# Mutating a minibinder against a Haloarculaceae SWIM-type domain-containing protein

The starting design was a helical, 93-residue minibinder that set three helices against its target, a SWIM-type domain-containing protein from Haloarculaceae.

Target sequence: MKTAESPTTTSECSPPNQWISRQPSGTRELDFKEVRQRRSATWNAALDASVDVTKGGRPDLFLVSVDDDCPVNCSLAEHPNGTHTGWCSCEVFQATTVCPHLCVLRQHTAFGDLDLPERTSDSQSSSAV

Starting binder: SAVAERAYEVSWRRLERLYRRVVRRKARRDRRQGQRFTRREKREIARRMANFWDADQLRSLFPYLGIEGVTEAEIEEIARRLKERMEREYIRQ

In silico complex, binder last:
Amino acid sequence: MKTAESPTTTSECSPPNQWISRQPSGTRELDFKEVRQRRSATWNAALDASVDVTKGGRPDLFLVSVDDDCPVNCSLAEHPNGTHTGWCSCEVFQATTVCPHLCVLRQHTAFGDLDLPERTSDSQSSSAV
Amino acid sequence: SAVAERAYEVSWRRLERLYRRVVRRKARRDRRQGQRFTRREKREIARRMANFWDADQLRSLFPYLGIEGVTEAEIEEIARRLKERMEREYIRQ
């Protein structure tokens, strides 16, 4: 079957920047147990989405595509206490800290698809009285 | 009774589509990455995956899927059965 429709000019998906070569500034702490409870719509949408994850040139860097949107740069690393340090180039992260892309990364690590690097900072900071 | 039975049936169909997609996506990625797991390793991986599909996850997931009328007891039972089903599905891959 051959389409005869005129092509519709839409905004092109901007290609992602090159792999970030440095640790991104503006990383934030994430507690995905809290995300699953308080931002469950974002978490569940990520579970249901068509996703693709590619490892970057550094252990904590990834390219993540959700529902065929443009891939974005993400960083995620795990702390010994089970929380994470994350970053994403997308506007949702910049505005609200929690975005579907980071949820996808966390889900992939939980499913054994990805290994995250462990941050070697203070391992007992949360147990202070 | 009949309302509870219908809610339980709808929950399984919607959940089945979702968890099968997740499991099959994982298996496709394993193959693409050249991963070859033994049956024992697959069982352990599936158990880790299923731990994220506990009662708390289902409680938040059902409203997202538009599923209502599922009691706490039904959620706990679904969670228990889901673990077994996800494991079986992944090993079958």
């Amino acid at each position: 079957m051959k389409t005869a429709e005129s092509p519709t000019t839409t905004s092109e998906c901007s290609p992602p920047n090159q792999w970030i070569s440095r640790q991104p500034s503006g990383t934030r702490e994430l507690d995905f147990k809290e995300v699953r409870q308080r931002r469950s719509a974002t978490w569940n949408a990520a579970l249901d989405a068509s996703v693709d994850v590619t490892k970057g040139g550094r252990p904590d860097l990834f390219l993540v595509s959700v529902d065929d949107d443009c891939p974005v740069n993400c960083s995620l690393a795990e702390h010994p206490n089970g929380t994470h340090t994350g970053w994403c180039s997308c506007e949702v992260f910049q505005a609200t800290t929690v975005c579907p892309h980071l949820c996808v990364l966390r889900q992939h690590t939980a499913f054994g698809d990805l290994d995250l690097p462990e941050r070697t900072s203070d391992s007992q900071s949360s147990s202070a009285v | 009774s009949a309302v509870a039975e219908r809610a339980y049936e709808v929950s399984w169909r919607r959940l089945e589509r979702l968890y099968r997609r997740v499991v099959r996506r994982k298996a496709r990625r394993d193959r693409r990455q050249g991963q070859r797991f033994t049956r024992r390793e697959k069982r352990e991986i599936a158990r880790r995956m299923a731990n994220f599909w506990d009662a708390d996850q289902l409680r938040s997931l059902f409203p997202y899927l538009g599923i209502e009328g599922v009691t706490e007891a039904e959620i706990e039972e679904i969670a228990r059965r889901l673990k077994e089903r996800m494991e079986r599905e992944y090993i079958r891959q």

The binder's helix 1 paired Arg21, Lys26 and Arg29 with target Asp48, Asp113 and Asp52, respectively. From helix 2, Met49 lay against target Phe111, and Phe52 against a patch including Trp43. Binder Asp54, in the following loop, formed a salt bridge with target Arg36, while helix 3 made hydrogen bonds around target Asn44.

All structures and effects here are computational predictions, and real binding may differ. Each mutant is compared with its parent, the best design up to that point.

## F52M, W53F and Y64S

Computed binding went down with F52M, W53F and Y64S. Three aromatic side chains that had touched target Trp43, Leu47 and Asp48, respectively, changed together. The mutant could not be placed reliably, so lost packing is only a plausible explanation.

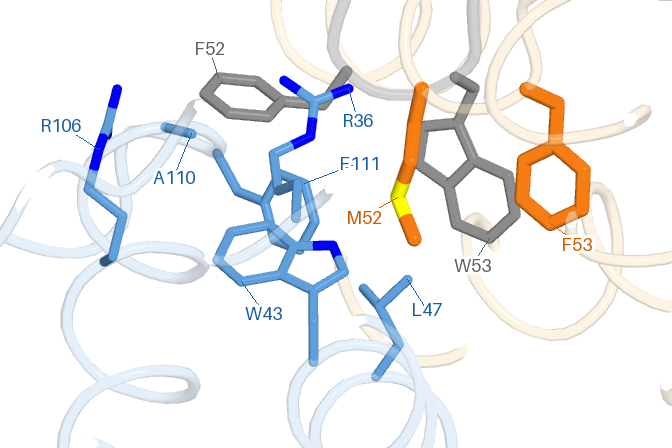
F52M and W53F overlaid on the parent's pose near target Trp43 and Leu47, with old side chains gray, new ones orange and target residues blue. Only one of the repeated predictions is pictured each time, with dashes for its possible hydrogen bonds; some don't hold up in repeat predictions, and the text doesn't count them.

## Q57N, T71S and E72D

The Q57N, T71S and E72D mutant ranked far higher and became the parent. Binder Gln57 had hydrogen-bonded to target Trp43 and Asn44; the shorter Asn57 kept the Trp43 bond and leaned on Arg36. Elsewhere, binder Arg14 gained a salt bridge to target Asp48. Binder positions 71 and 72 had no stable target contact, but the gain cannot be assigned to any one mutation.

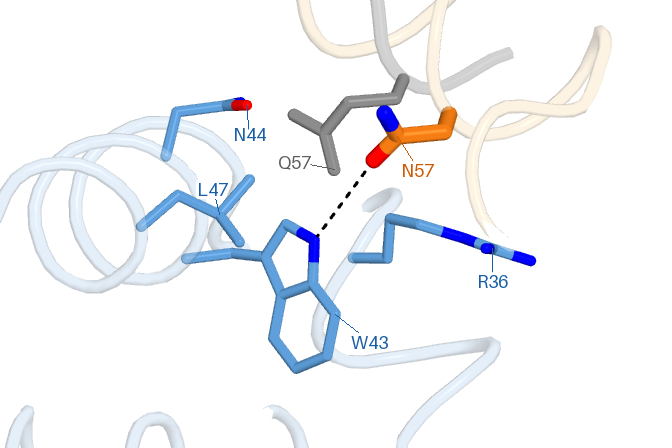
Q57N beside target Arg36, Trp43 and Asn44.

## Y64F

Predicted affinity fell with Y64F. Both rings rested against target Ala41 and Asn44, so the contacts do not explain the drop, though the lost hydroxyl may suit this partly polar surface.

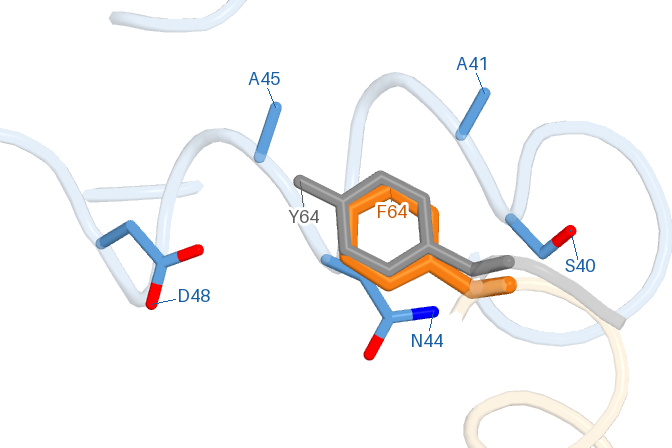
Y64F near target Ala41, Asn44 and Asp48.

## F52M

On its own, F52M ranked far lower. The parent's Phe52 touched target Trp43, Leu47, Ala110 and Phe111, whereas methionine reached only Phe111. A flexible, narrow chain apparently could not cover this hydrophobic patch as the flat ring did.

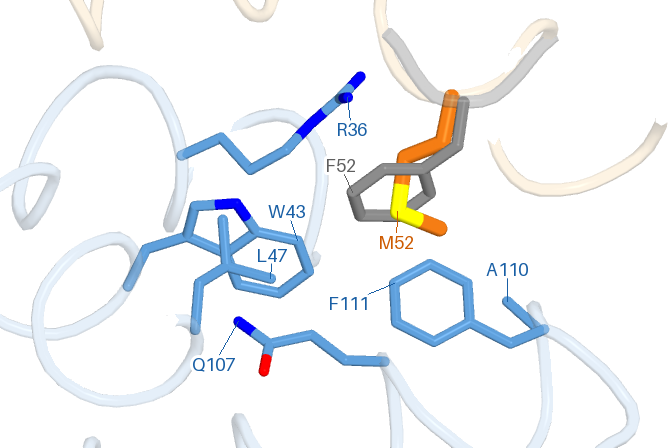
F52M among target Trp43, Leu47, Ala110 and Phe111.

## F52E

F52E was expected to give a weaker binder. Glutamate lost the contacts with target Trp43 and Leu47, but retained Ala110 and Phe111 and formed a salt bridge with Arg106. That partial compensation may be why a charged residue cost less here than methionine.

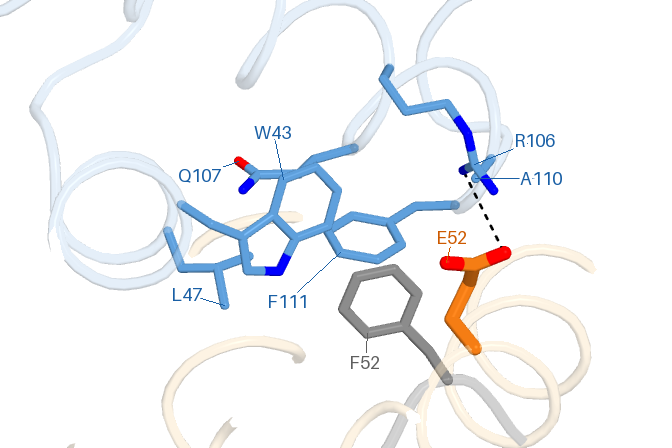
F52E with target Trp43, Arg106 and Phe111.

## I45V

I45V left computed binding about the same, and the parent was kept. In helix 2, binder Ile45 had rested on target Asp113, while the smaller valine only grazed Phe111. The original contact seems to have been dispensable.

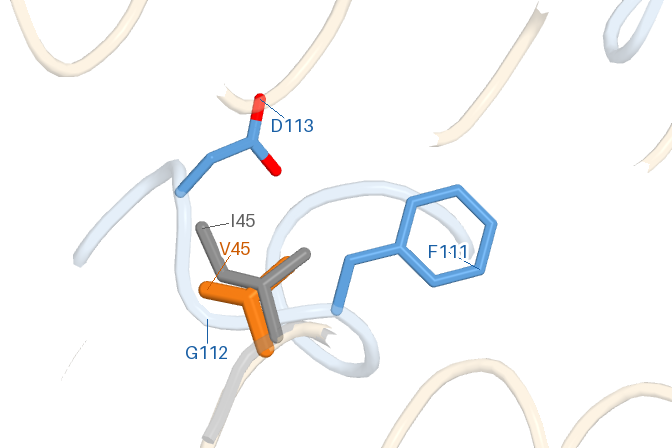
I45V next to target Phe111, Gly112 and Asp113.

## K26H, I45E and L61A

Together, K26H, I45E and L61A were far inferior by the score. No dependable pose emerged. Binder Lys26 and Ile45 had both touched target Asp113, so removing a positive charge and adding a negative one may have caused repulsion. Binder Leu61 had only brushed target Asn44.

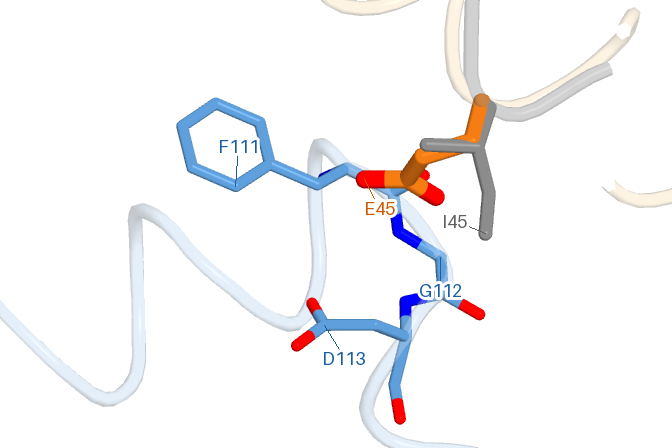
I45E superimposed on the parent's pose by target Phe111 and Asp113.

## S1Q, P63A and Y64S

The mutant carrying S1Q, P63A and Y64S ranked lower. In helix 3, binder Ser64 touched target Ser40 and Asn44, where tyrosine had covered Ala41 and Asn44. Binder Ala63 scarcely reached the target, and position 1 stayed clear. Losing the ring is a likely cause, though it was not isolated.

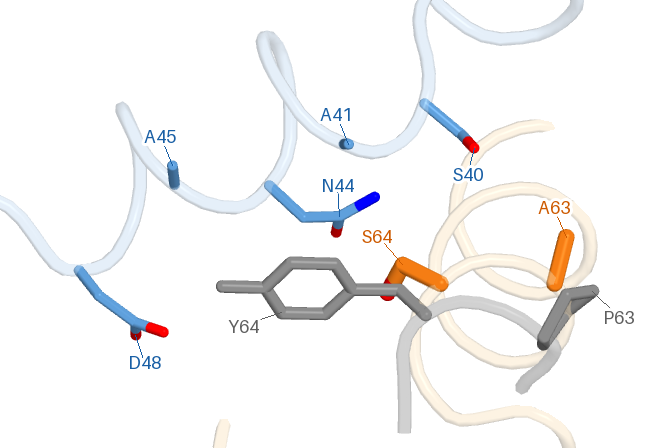
Y64S and P63A near target Ser40, Ala41 and Asn44.

## D54W

Predicted affinity fell sharply with D54W. The mutation replaced the loop carboxylate that paired with target Arg36, and the complex could no longer be modelled with confidence. The lost charge, the added bulk or both could be responsible.

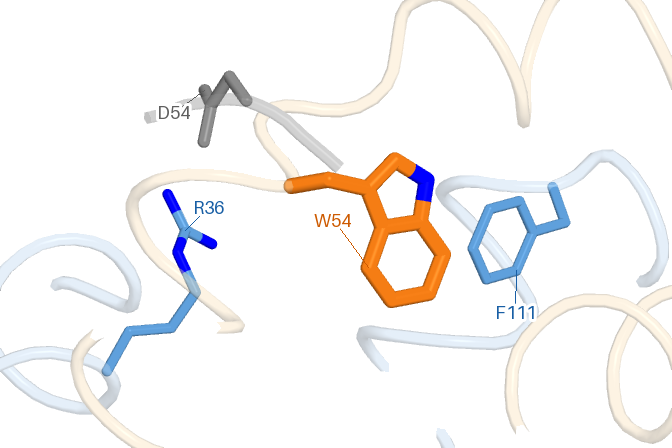
D54W with target Arg36 and Phe111.

## S60Q

S60Q ranked about level with the parent and was not adopted. Glutamine in this helix 3 position kept the contact with target Arg36 and a side-chain hydrogen bond to Asn44. It lost a backbone bond to Asn44 but reached Ser40, apparently an even trade.

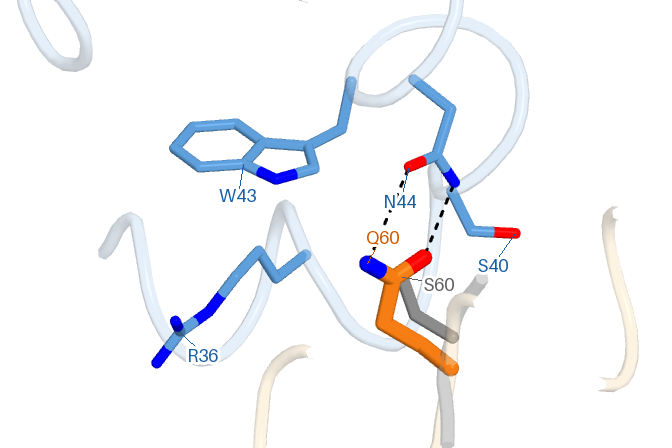
S60Q beside target Arg36, Ser40 and Asn44.

## R48I

With R48I, computed binding went down steeply. In helix 2, binder Arg48 had hydrogen-bonded to the backbone of target Thr109 and lain along Phe111 and Gly112. Isoleucine lacks that reach and polar tip, which probably mattered, although the mutant's placement was too uncertain to tell.

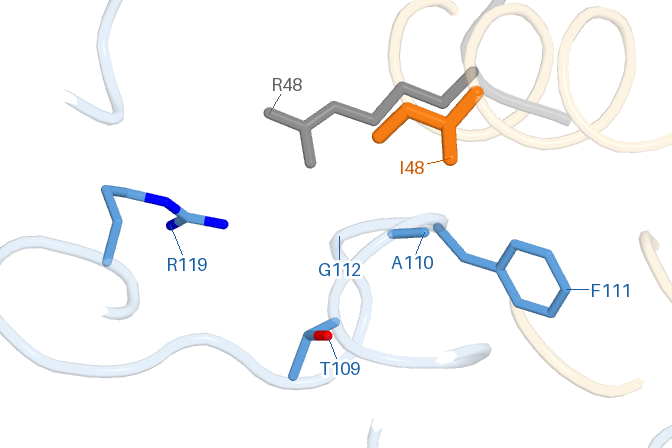
R48I laid onto the parent's pose near target Thr109, Phe111 and Gly112.

## K26Q

K26Q was inferior by the score. Lysine had reached from helix 1 to target Asp113, whereas glutamine made no lasting contact. A positive charge presumably suits this acidic part of the target.

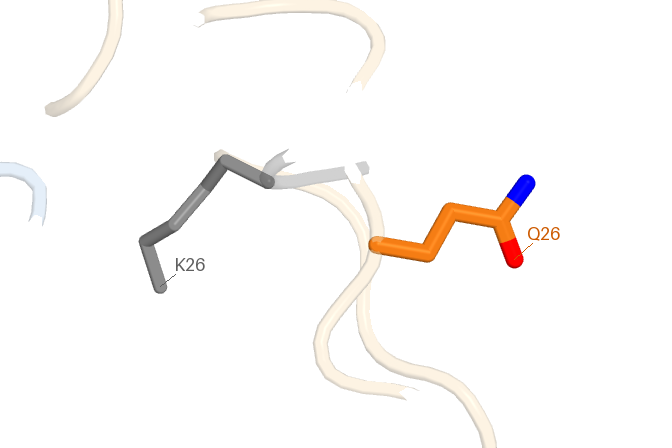
K26Q with the parent overlaid on the mutant's pose and no target residue near enough to draw.

## R28M, R32E and I45V

Combining R28M, R32E and I45V lowered predicted affinity. Binder Val45 again just skimmed target Phe111. Since I45V alone was neutral, suspicion falls on the two helix 1 mutations. Neither site had a stable target contact before or after, so contacts offer no explanation; reduced long-range attraction is one possibility.

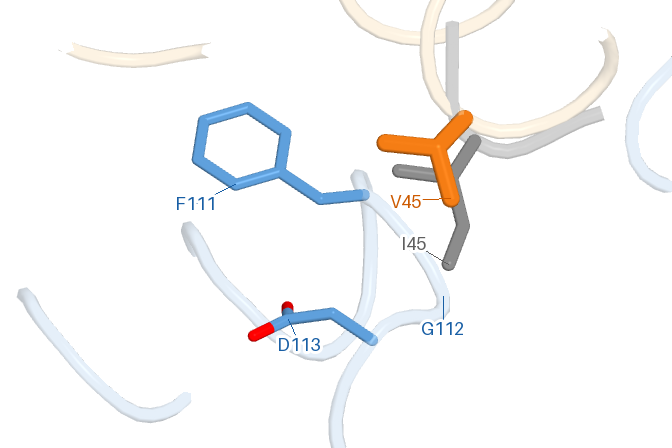
I45V facing target Phe111, Gly112 and Asp113.

## R21N, R32E, R48P and F52W

The R21N, R32E, R48P and F52W mutant was expected to be a much weaker binder. It gave no trustworthy pose. Binder Arg21 and Arg48 had both hydrogen-bonded to the target backbone, and proline may have distorted helix 2, so this says little about tryptophan at position 52.

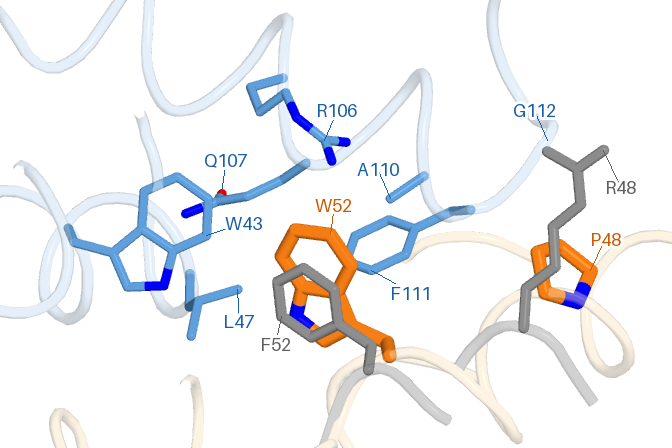
F52W and R48P near target Trp43, Phe111 and Gly112.

## S60A

S60A ranked lower. Alanine preserved the contact with target Arg36 and the backbone bond to Asn44, but lost the side-chain hydrogen bond. Since glutamine kept that bond and was tolerated, hydrogen bonding seems more important here than size.

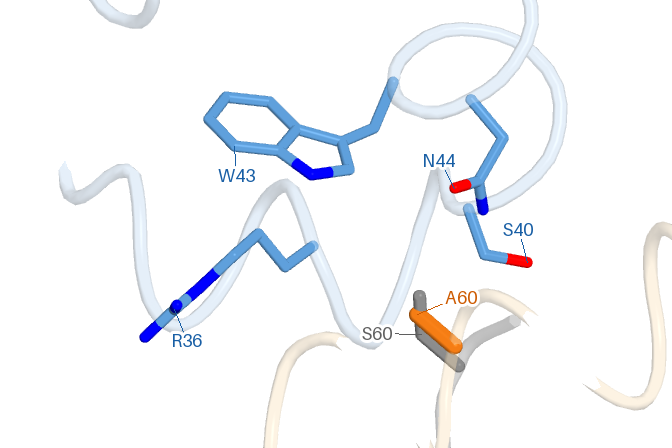
S60A beside target Arg36 and Asn44.

## I45M, M49I, L61Q and P63R

Predicted affinity rose with I45M, M49I, L61Q and P63R, and all four were carried forward. Binder Arg63 gained a hydrogen bond to the backbone of target Gln37, where proline had offered no stable contact. Binder Ile49 stayed against target Phe111, while Met45 and Gln61 made only glancing contacts. The new bond may have helped, but no mutation was tested separately.

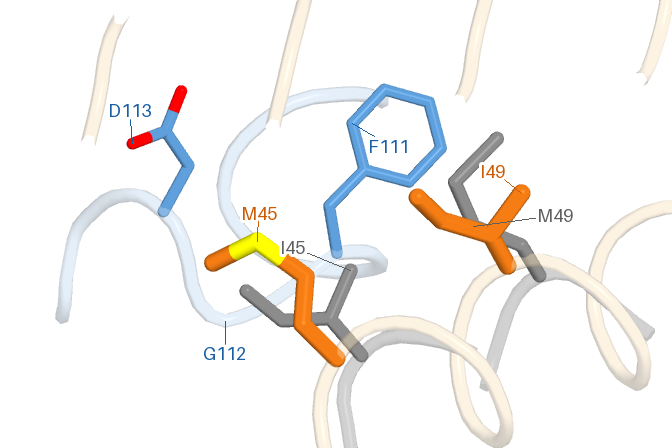
I45M and M49I by target Phe111, Gly112 and Asp113.

## A4P, M45P and S60A

A4P, M45P and S60A sent computed binding far down. Binder Ala60 lost serine's side-chain bonds to target Asn44 and the Arg36 backbone. The prolines made little or no target contact, but may have added to the cost by destabilizing helices 1 and 2.

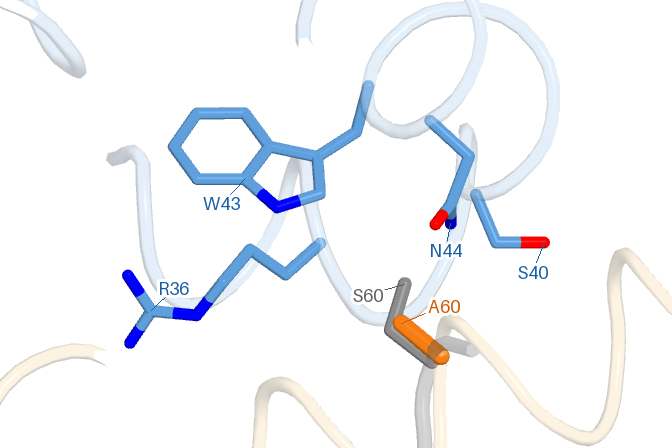
S60A with target Arg36, Ser40, Trp43 and Asn44.

## V22H, M45Y, N57W and Q61H

The V22H, M45Y, N57W and Q61H mutant ranked far lower. In the parent, Val22 sat against target Phe111 and Asn57 hydrogen-bonded to target Trp43. Four new rings may have crowded the interface, but there was no reliable pose to confirm it.

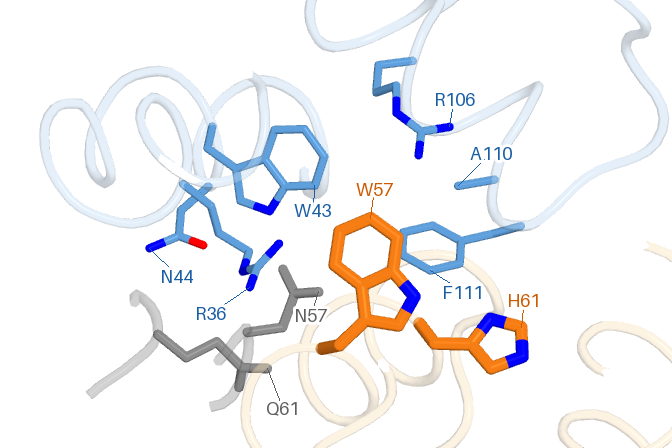
N57W and Q61H near target Arg36, Trp43 and Asn44.

## N57Q

The N57Q reversion was superior by the score and was kept. Asparagine had bonded only to target Trp43; the longer glutamine also bonded to Asn44 and rested on Arg36. Binder Asp54 regained its salt bridge to target Arg36, and binder Tyr64 its hydrogen bond to target Asp48. The earlier gain with Q57N may therefore have come from its companion mutations, or the preferred length may depend on the surrounding sequence.

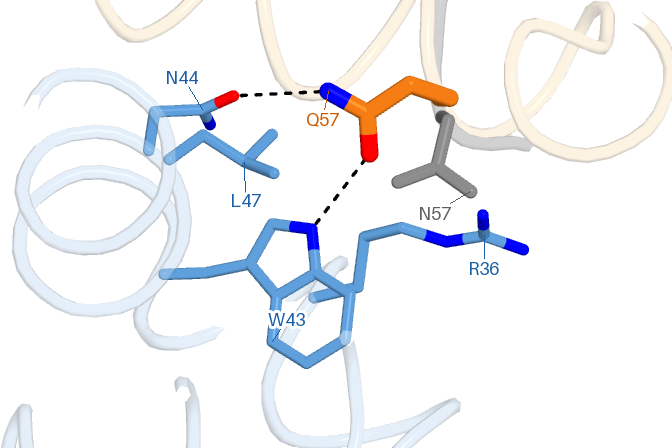
N57Q beside target Arg36, Trp43 and Asn44.

## The resulting design and what the target wants

The N57Q mutant was the best overall and ranked far higher than the start, differing from it by I45M, M49I, L61Q, P63R, T71S and E72D.

Final binder: SAVAERAYEVSWRRLERLYRRVVRRKARRDRRQGQRFTRREKREMARRIANFWDADQLRSQFRYLGIEGVSDAEIEEIARRLKERMEREYIRQ

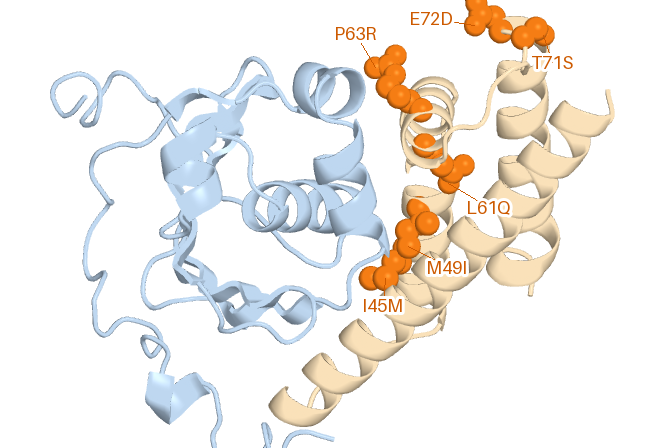
The final complex, with the target pale blue, the binder pale orange and side chains that differ from the start as orange spheres.

The predictions favored a hydrophobic center, with binder Phe52 spanning target Trp43, Leu47 and Phe111, and binder Leu18, Val22 and Ile49 also gathered around Phe111. Around it, they favored specific polar partners on the binder: Asp54 for target Arg36, Arg48 for the backbone near target Ala110, and Gln57 for target Trp43 and Asn44. Binder position 60 did best with a hydrogen-bonding side chain, position 64 with tyrosine, and helix 1 with its positive charges intact.

The modelled interface tolerated valine at binder position 45 and glutamine at 60. The predictions argued against giving up the ring at 52, putting hydrophobic residues at 48 or 54, or stripping the polar group from 60 or 64. With less certainty, because these came only in combinations, they also disfavored new helix prolines, extra acidic residues facing target Asp113, and several bulky additions at once.